# Recognition of a lactose-specific IIa protein by a helical minibinder

The target was the lactose-specific IIa component of the phosphotransferase system from Bacillota: MEGLELICFEIISSVGMARSLYIEAIQEAKVGNFEQAQELIKQGDESFTEGHHSHAKLIQQEAGGEATQMTLLLTHAEDQLMSAEAFKILSQEFMDLYKEIKK

The starting design was a minibinder of 80 residues: NEERKQRLIRDLLPEVRTMALVAFSRAGVLSPEEVVREADRIVEDTKREAEASSLEEARATFRKVFAILTQALERVLARQ

In silico complex, binder last:
């Protein structure tokens, strides 16, 4: 499957950036900067969507009958996608929590 | 602040190294030892630039380096 490594680069770079933005958003929420935290989550969502779109290309290829060859790089891309998705969810949860604490 | 910048660097530098190892290996012109050496050079250069920057500038540095390494891989694959 040519193009697999390029798709992995797209996933790794975009979800890595998303994860970093979500973590930064949690730090802003921690100190009460909720508008800044929300802006960082929005930027993270944009980067995450890019990675998710790239991941969808692999799903489409496999659904079309092309077997996906598992490699270390693909495994890493998948684990970074899952990690970024976890922080996407957690960043919103921490935002809600800090808003409640600081009422 | 400086702590947030160092966290960004810690989190993203390993990805730079991984992408560099893949791109340089696929080029097919370097020995395994040279691949590691060149990947480590890119990592050290990226770290140095990011540490000399603000948090937002460091984030832009990583976007730039990711794009450069992706383009390098694209060129290598286009030759095959």
């Amino acid at each position: 499957m040519e193009g697999l490594e390029l798709i992995c680069f797209e996933i790794i770079s975009s979800v890595g950036m998303a994860r970093s933005l979500y973590i930064e958003a949690i730090q802003e929420a921690k100190v009460g900067n909720f508008e800044q935290a929300q802006e960082l989550i929005k930027q993270g969502d944009e980067s995450f969507t890019e990675g998710h779109h790239s991941h969808a290309k692999l799903i489409q290829q496999e659904a079309g009958g092309e077997a996906t060859q598992m490699t270390l790089l693909l495994t890493h891309a998948e684990d970074q996608l899952m990690s970024a998705e976890a922080f996407k969810i957690l960043s919103q949860e921490f935002m809600d929590l800090y808003k409640e604490i600081k009422k | 602040n400086e702590e947030r910048k160092q966290r960004l660097i810690r989190d993203l530098l390993p990805e730079v190294r991984t992408m560099a190892l893949v791109a340089f290996s696929r080029a097919g012109v370097l020995s395994p030892e040279e691949v590691v050496r060149e990947a480590d050079r890119i990592v050290e250069d990226t770290k140095r630039e990011a540490e000399a920057s603000s948090l937002e500038e460091a984030r832009a540095t990583f976007r730039k380096v990711f794009a450069i390494l992706t383009q390098a891989l694209e060129r290598v694959l286009a030759r095959q």

The site lay on the target's helices. At one end, target L6, F9, I12 and L73 formed a hydrophobic patch bordered by E5 and H76. The target's middle stretch offered the small S13 and G16, followed by M17, R19 and L21, and its far end carried Q27 and the acidic E24 and E28. The binder met this surface with helices 1 and 3.

The structures and all effects on binding were computed, not measured by experiment. Each mutant was made from, and compared with, the best design up to that point, called the working design. Residues below belong to the binder unless assigned to the target.

## 1. L12→P

With L12→P, the design was expected to be a much weaker binder. L12, in helix 1, had rested against target G16, where the absence of a side chain lets a neighbour approach closely. The mutant could not be placed reliably on the target. Proline lacks the backbone hydrogen that a helix needs, so it probably distorted the helix as well as removing the leucine contact. Leucine was kept.

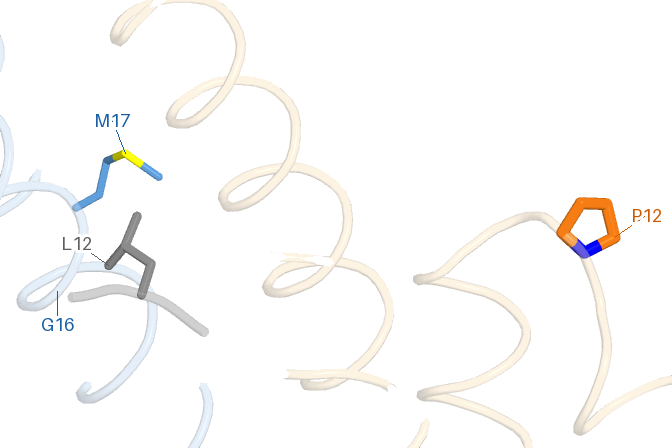
L12→P, overlaid on the earlier design's pose, with the old side chain in gray, the new one in orange, and target G16 and M17 in blue. In every panel, a dashed line is a polar contact in that particular model; the text goes by what most predictions agree on, which may be fewer bonds.

## 2. M19→Y + R26→G

The pair M19→Y + R26→G was predicted to give a far weaker binder and was discarded. On helix 1, M19 had lain against target F9, and R26 had formed a salt bridge with target E5. No dependable binding arrangement emerged for the mutant. Tyrosine may have been too bulky, while glycine removed a charge and may have loosened the helix, but their effects could not be separated.

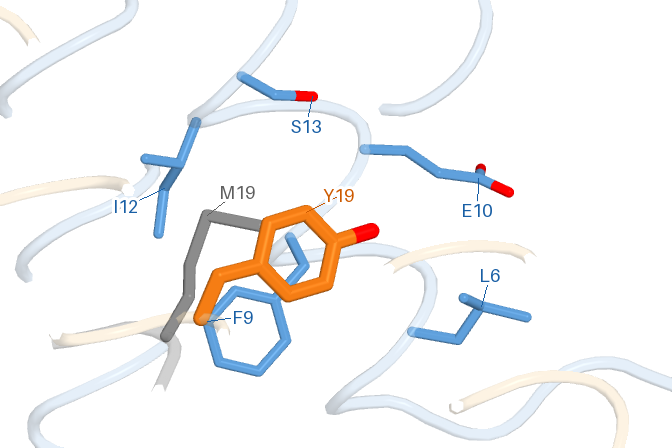
M19→Y with target L6, F9, E10, I12 and S13.

## 3. L77→I

L77→I left the expected binding about the same. Near the end of helix 3, leucine had only grazed target E5 and L6, and isoleucine grazed the latter alone. Elsewhere, A23 came into contact with target F9. Exchanging similar hydrophobic groups apparently mattered little at this margin, and the working design was unchanged.

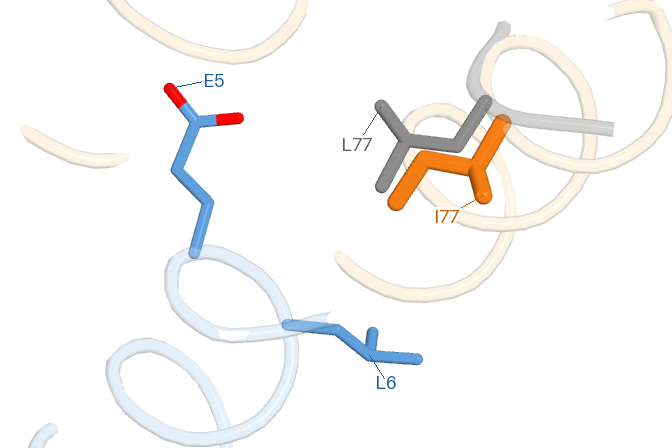
L77→I beside target E5 and L6.

## 4. R4→Q

The R4→Q mutant was expected to bind about as well as the working design and was not adopted. Early in helix 1, R4 had touched target E24 and Q27 and formed salt bridges with target E24 and E28. Glutamine kept only the contact with target Q27. The bridges therefore seemed to bring little net benefit, as is common when water competes for charged groups.

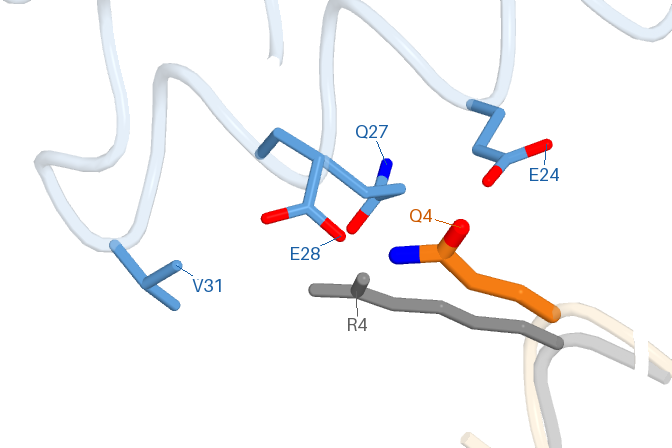
R4→Q with target E24, Q27, E28 and V31.

## 5. R4→N + R59→K

Together, R4→N + R59→K were expected to make a stronger binder. N4 gave up the arginine's salt bridges but still touched target E24. On helix 3, R59 had lain against target M17 and L21, whereas K59 kept the leucine contact and formed a salt bridge with target E24.

Other contacts shifted too: R7 reached target Q27, F66 lost touch with target M17, and E56 came close to the like-charged target E24. The new lysine bridge was a plausible source of the gain, although neither edit was tested alone. Both entered the working design.

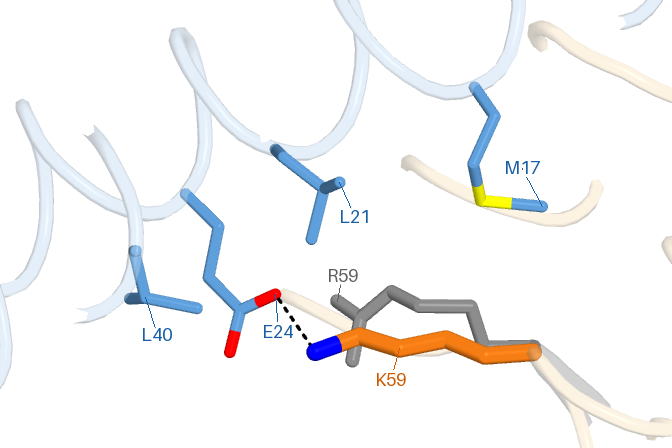
R59→K among target M17, L21, E24 and L40.

## 6. T18→I

No appreciable change in binding was predicted for T18→I. This helix 1 threonine had just brushed target L73, while isoleucine settled against target H76. The added nonpolar contact brought no evident advantage, and threonine stayed.

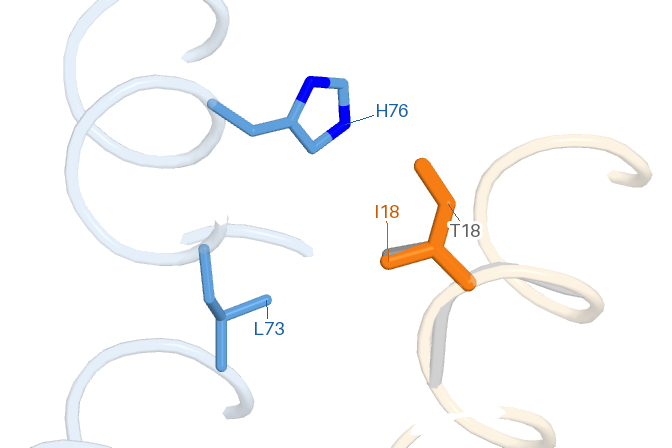
T18→I near target L73 and H76.

## 7. F66→R

A much weaker binder was expected from F66→R. The phenylalanine on helix 3 had covered target S13. Arginine preserved that contact and added a hydrogen bond to the same serine, so the contacts alone did not explain the loss. One hydrogen bond may have been poor compensation for replacing an aromatic ring with a flexible, charged group in the interface. The edit was dropped.

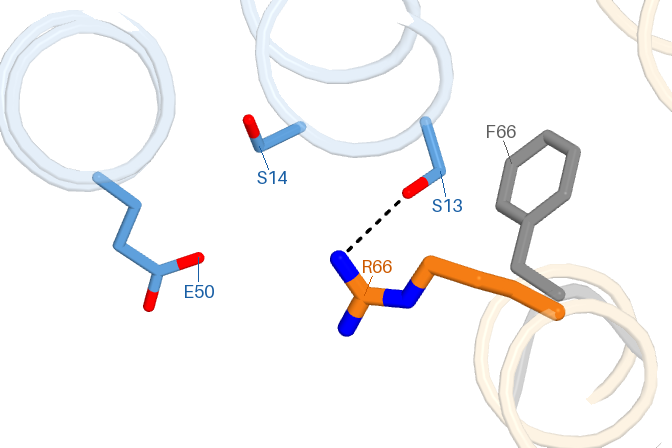
F66→R with target S13, S14 and E50.

## 8. T70→K

T70→K was expected to yield neither a stronger nor a weaker binder. Threonine, on helix 3, had made glancing contact with target L6 and F9. Lysine lay along target L6 and E10 and formed a salt bridge with the glutamate. The cost of restraining lysine and stripping away its water may have offset the attraction. T70 remained.

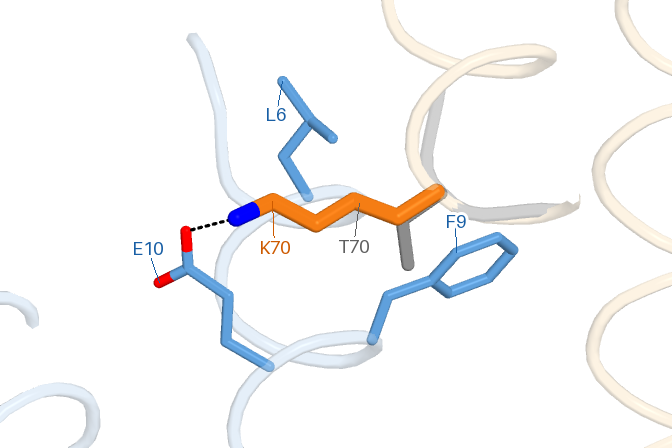
T70→K beside target L6, F9 and E10.

## 9. M19→V

The edit M19→V was predicted to produce a weaker binder and was set aside. Valine touched target F9, as methionine had. In addition, A23 reached that ring and N4 gained a hydrogen bond to target E28. These gains did not prevent the decline, perhaps because a short, branched side chain fitted the patch less closely and suited the helix less well.

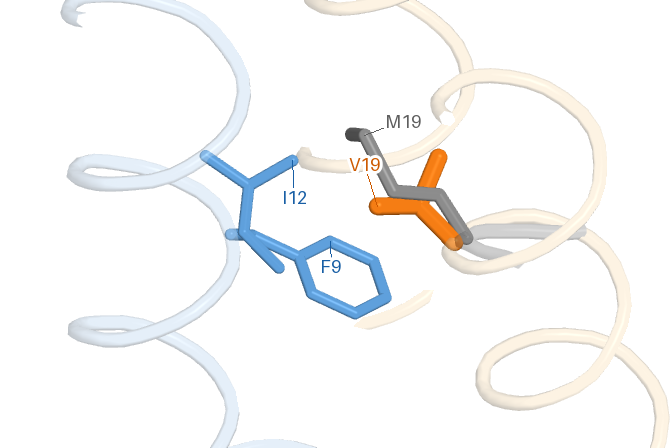
M19→V with target F9 and I12.

## 10. T61→I

After T61→I, predicted binding was essentially unchanged. Neither residue at this helix 3 position made lasting contact with the target, consistent with a site that had little part in recognition. The edit was not carried forward.

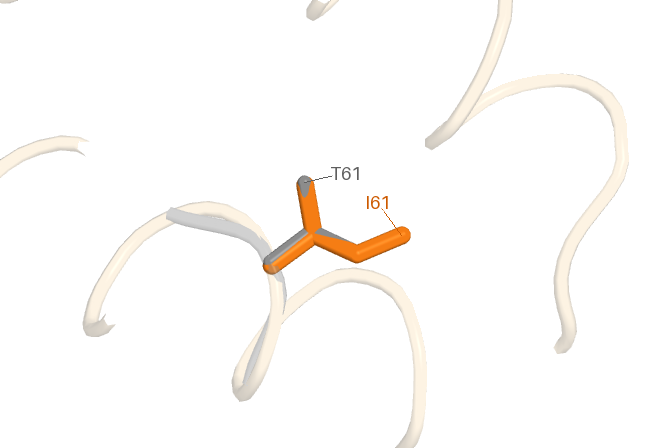
T61→I, with no target residue close enough to be drawn.

## 11. M19→E

The M19→E mutant was expected to be a weaker binder. Glutamate still met target F9, but it brought a carboxylate to a nonpolar surface that methionine had covered without charge. Partly burying that group probably carried a penalty. The working design kept M19.

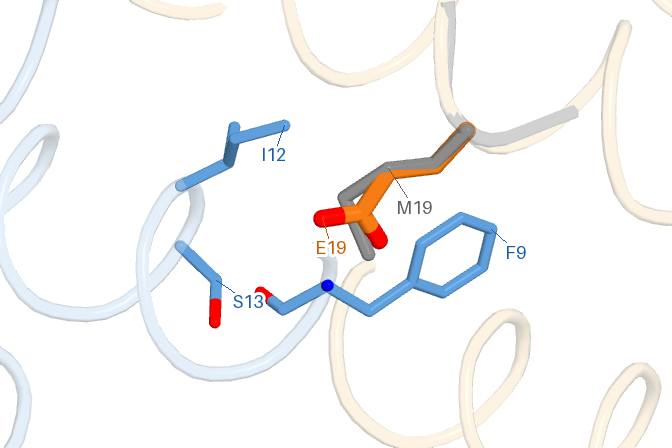
M19→E with target F9, I12 and S13.

## 12. L21→E

L21→E was expected to give a stronger binder. Neither leucine nor glutamate at this helix 1 position touched the target consistently, so direct contacts did not explain the improvement. An effect on the binder's overall charge or helix positioning was possible but unproven. E21 joined N4 and K59 in the working design.

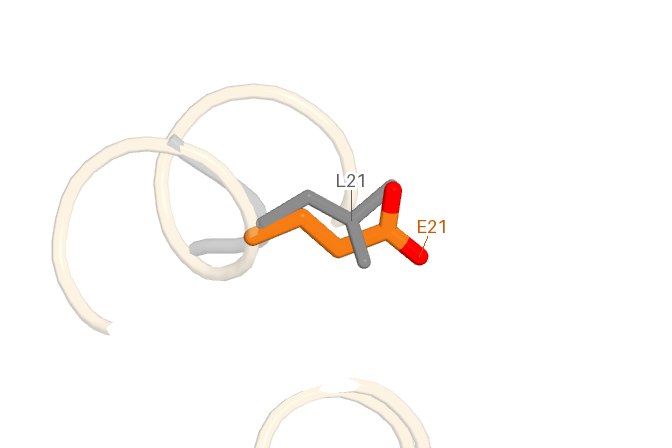
L21→E, with no target residue within drawing range.

## 13. L55→I + K59→E

Combining L55→I + K59→E was predicted to make a far weaker binder. On helix 3, I55 pressed against target E24, which leucine had only skimmed. E59 exchanged contact with target L21 for target M17, and it replaced the salt bridge to target E24 with a close approach of two negative charges.

Elsewhere, R63 gained a hydrogen bond to target S47, and E56 no longer sat close to target E24. Charge reversal at position 59 was the likeliest cause of the loss, though it was not isolated. Neither edit was kept.

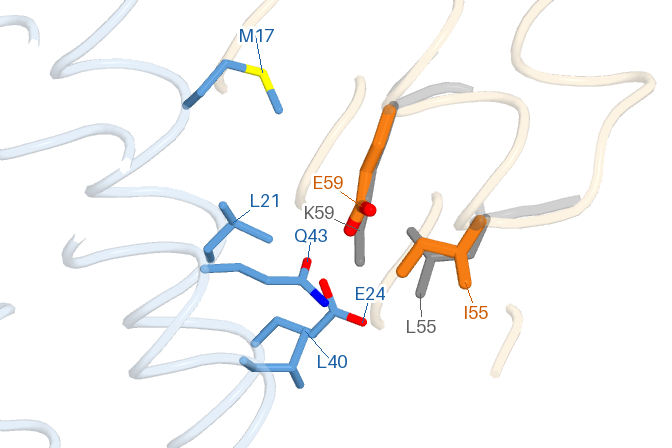
L55→I + K59→E with target M17, L21, E24, L40 and Q43.

## 14. M19→I + R26→K

A weaker binder was the prediction for M19→I + R26→K. In the working design, M19 now touched both target F9 and S13, whereas isoleucine touched target F9 and I12. K26 preserved the salt bridge to target E5 but lost the arginine's packing against it, and A23 gained contact with target F9. Either edit could have loosened the fit despite conserving chemical character. Both were discarded.

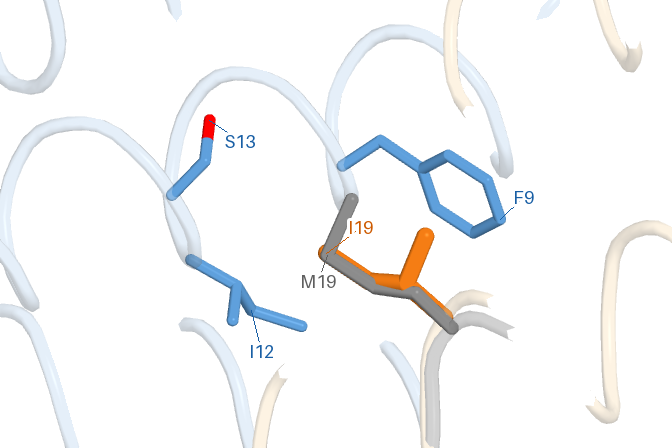
M19→I beside target F9, I12 and S13.

## 15. F66→Y

With F66→Y, a weaker binder was expected. Both rings lay against target S13, so no change of partner accounted for the result. Tyrosine's hydroxyl gained no hydrogen bond to the target and may have been costly to accommodate. Taken with the arginine mutant, this suggested a preference for a nonpolar group, and F66 was retained.

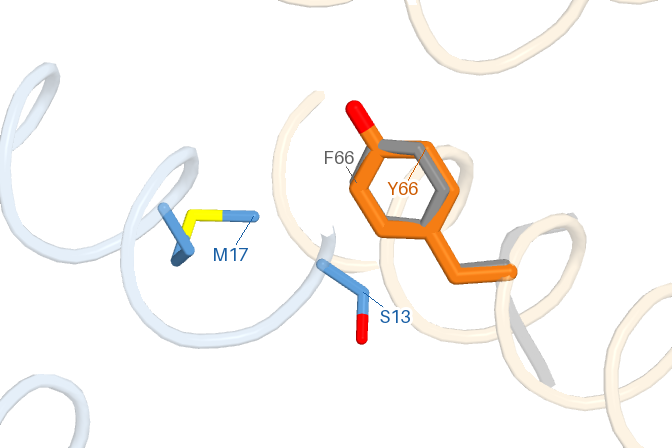
F66→Y near target S13 and M17.

## 16. E15→L + F62→Y

The double mutant E15→L + F62→Y was expected to be a much weaker binder and was rejected. On helix 1, E15 had lain against target I12 and H76 and formed a hydrogen bond with the histidine. Leucine touched target I12 and Q80 but lost the histidine altogether. Position 62, on helix 3, only brushed target M17 with either ring. The contacts pointed to the missing histidine interaction, although an effect of Y62 within the binder could not be excluded.

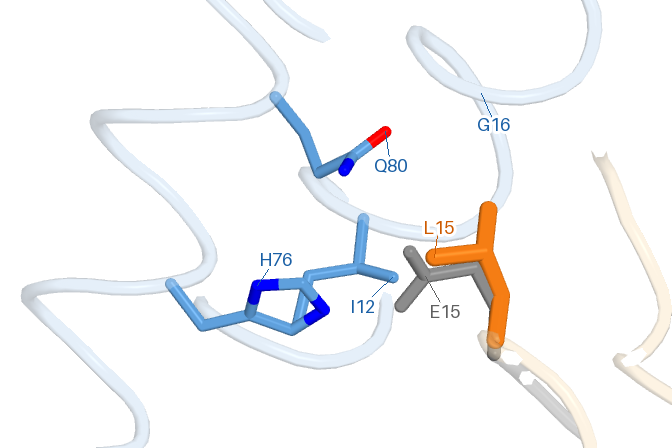
E15→L with target I12, G16, H76 and Q80.

## 17. L55→M + K59→Y

For L55→M + K59→Y, the expectation was a far weaker binder. M55 made fuller contact with target E24 than leucine had. Y59 spread across target M17, S20 and L21, with hydrogen bonds to target E24 and S20, including the serine's backbone. N4 shifted from target E24 to Q27, F66 regained target M17, and E56 was no longer close to target E24.

These added contacts did not account for the decline. Loss of the lysine salt bridge may have outweighed them, as it was also missing in mutant 13, but both mutants altered position 55 as well. The working design stood.

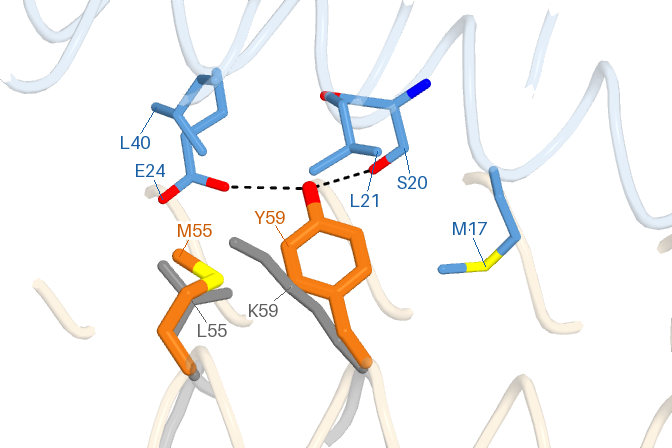
L55→M + K59→Y among target M17, S20, L21, E24 and L40.

## The final design and the target's preferences

The best design carried R4→N + L21→E + R59→K: NEENKQRLIRDLLPEVRTMAEVAFSRAGVLSPEEVVREADRIVEDTKREAEASSLEEAKATFRKVFAILTQALERVLARQ

It was expected to be a much stronger binder than the starting design, and its interface was modelled with confidence.

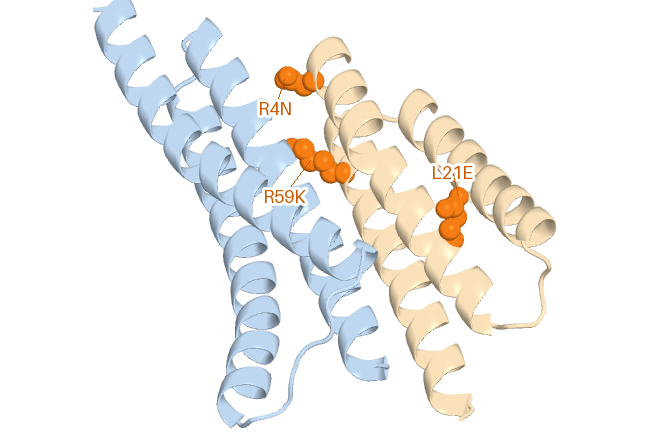
The final complex, with the target in pale blue, the binder in pale orange, and side chains that differ from the start as orange spheres.

The predictions favored nonpolar packing through the centre of the site: leucine at position 12 against target G16 and M17, methionine at 19 against target F9 and S13, and phenylalanine at 66 over target S13. V22 and L73 also covered target F9, though neither was varied.

Around this centre, they favored matched polar partners: glutamate at 15 for target H76, arginine at 26 for target E5, and lysine at 59 for target E24. Each of these preferences rested on paired edits. D11 supplied an untested salt bridge to target R19. Position 4 did not need a positive charge, and glutamate at 21 helped without a steady target contact.

The predictions argued against proline at 12, short branched or acidic side chains at 19, and added polarity at 66. With less certainty, they also argued against removing the positive charge at 59. Extra contacts at 18 and 70 brought no expected gain, which suggested that the chemical fit of a contact mattered more to this target than the number of contacts made.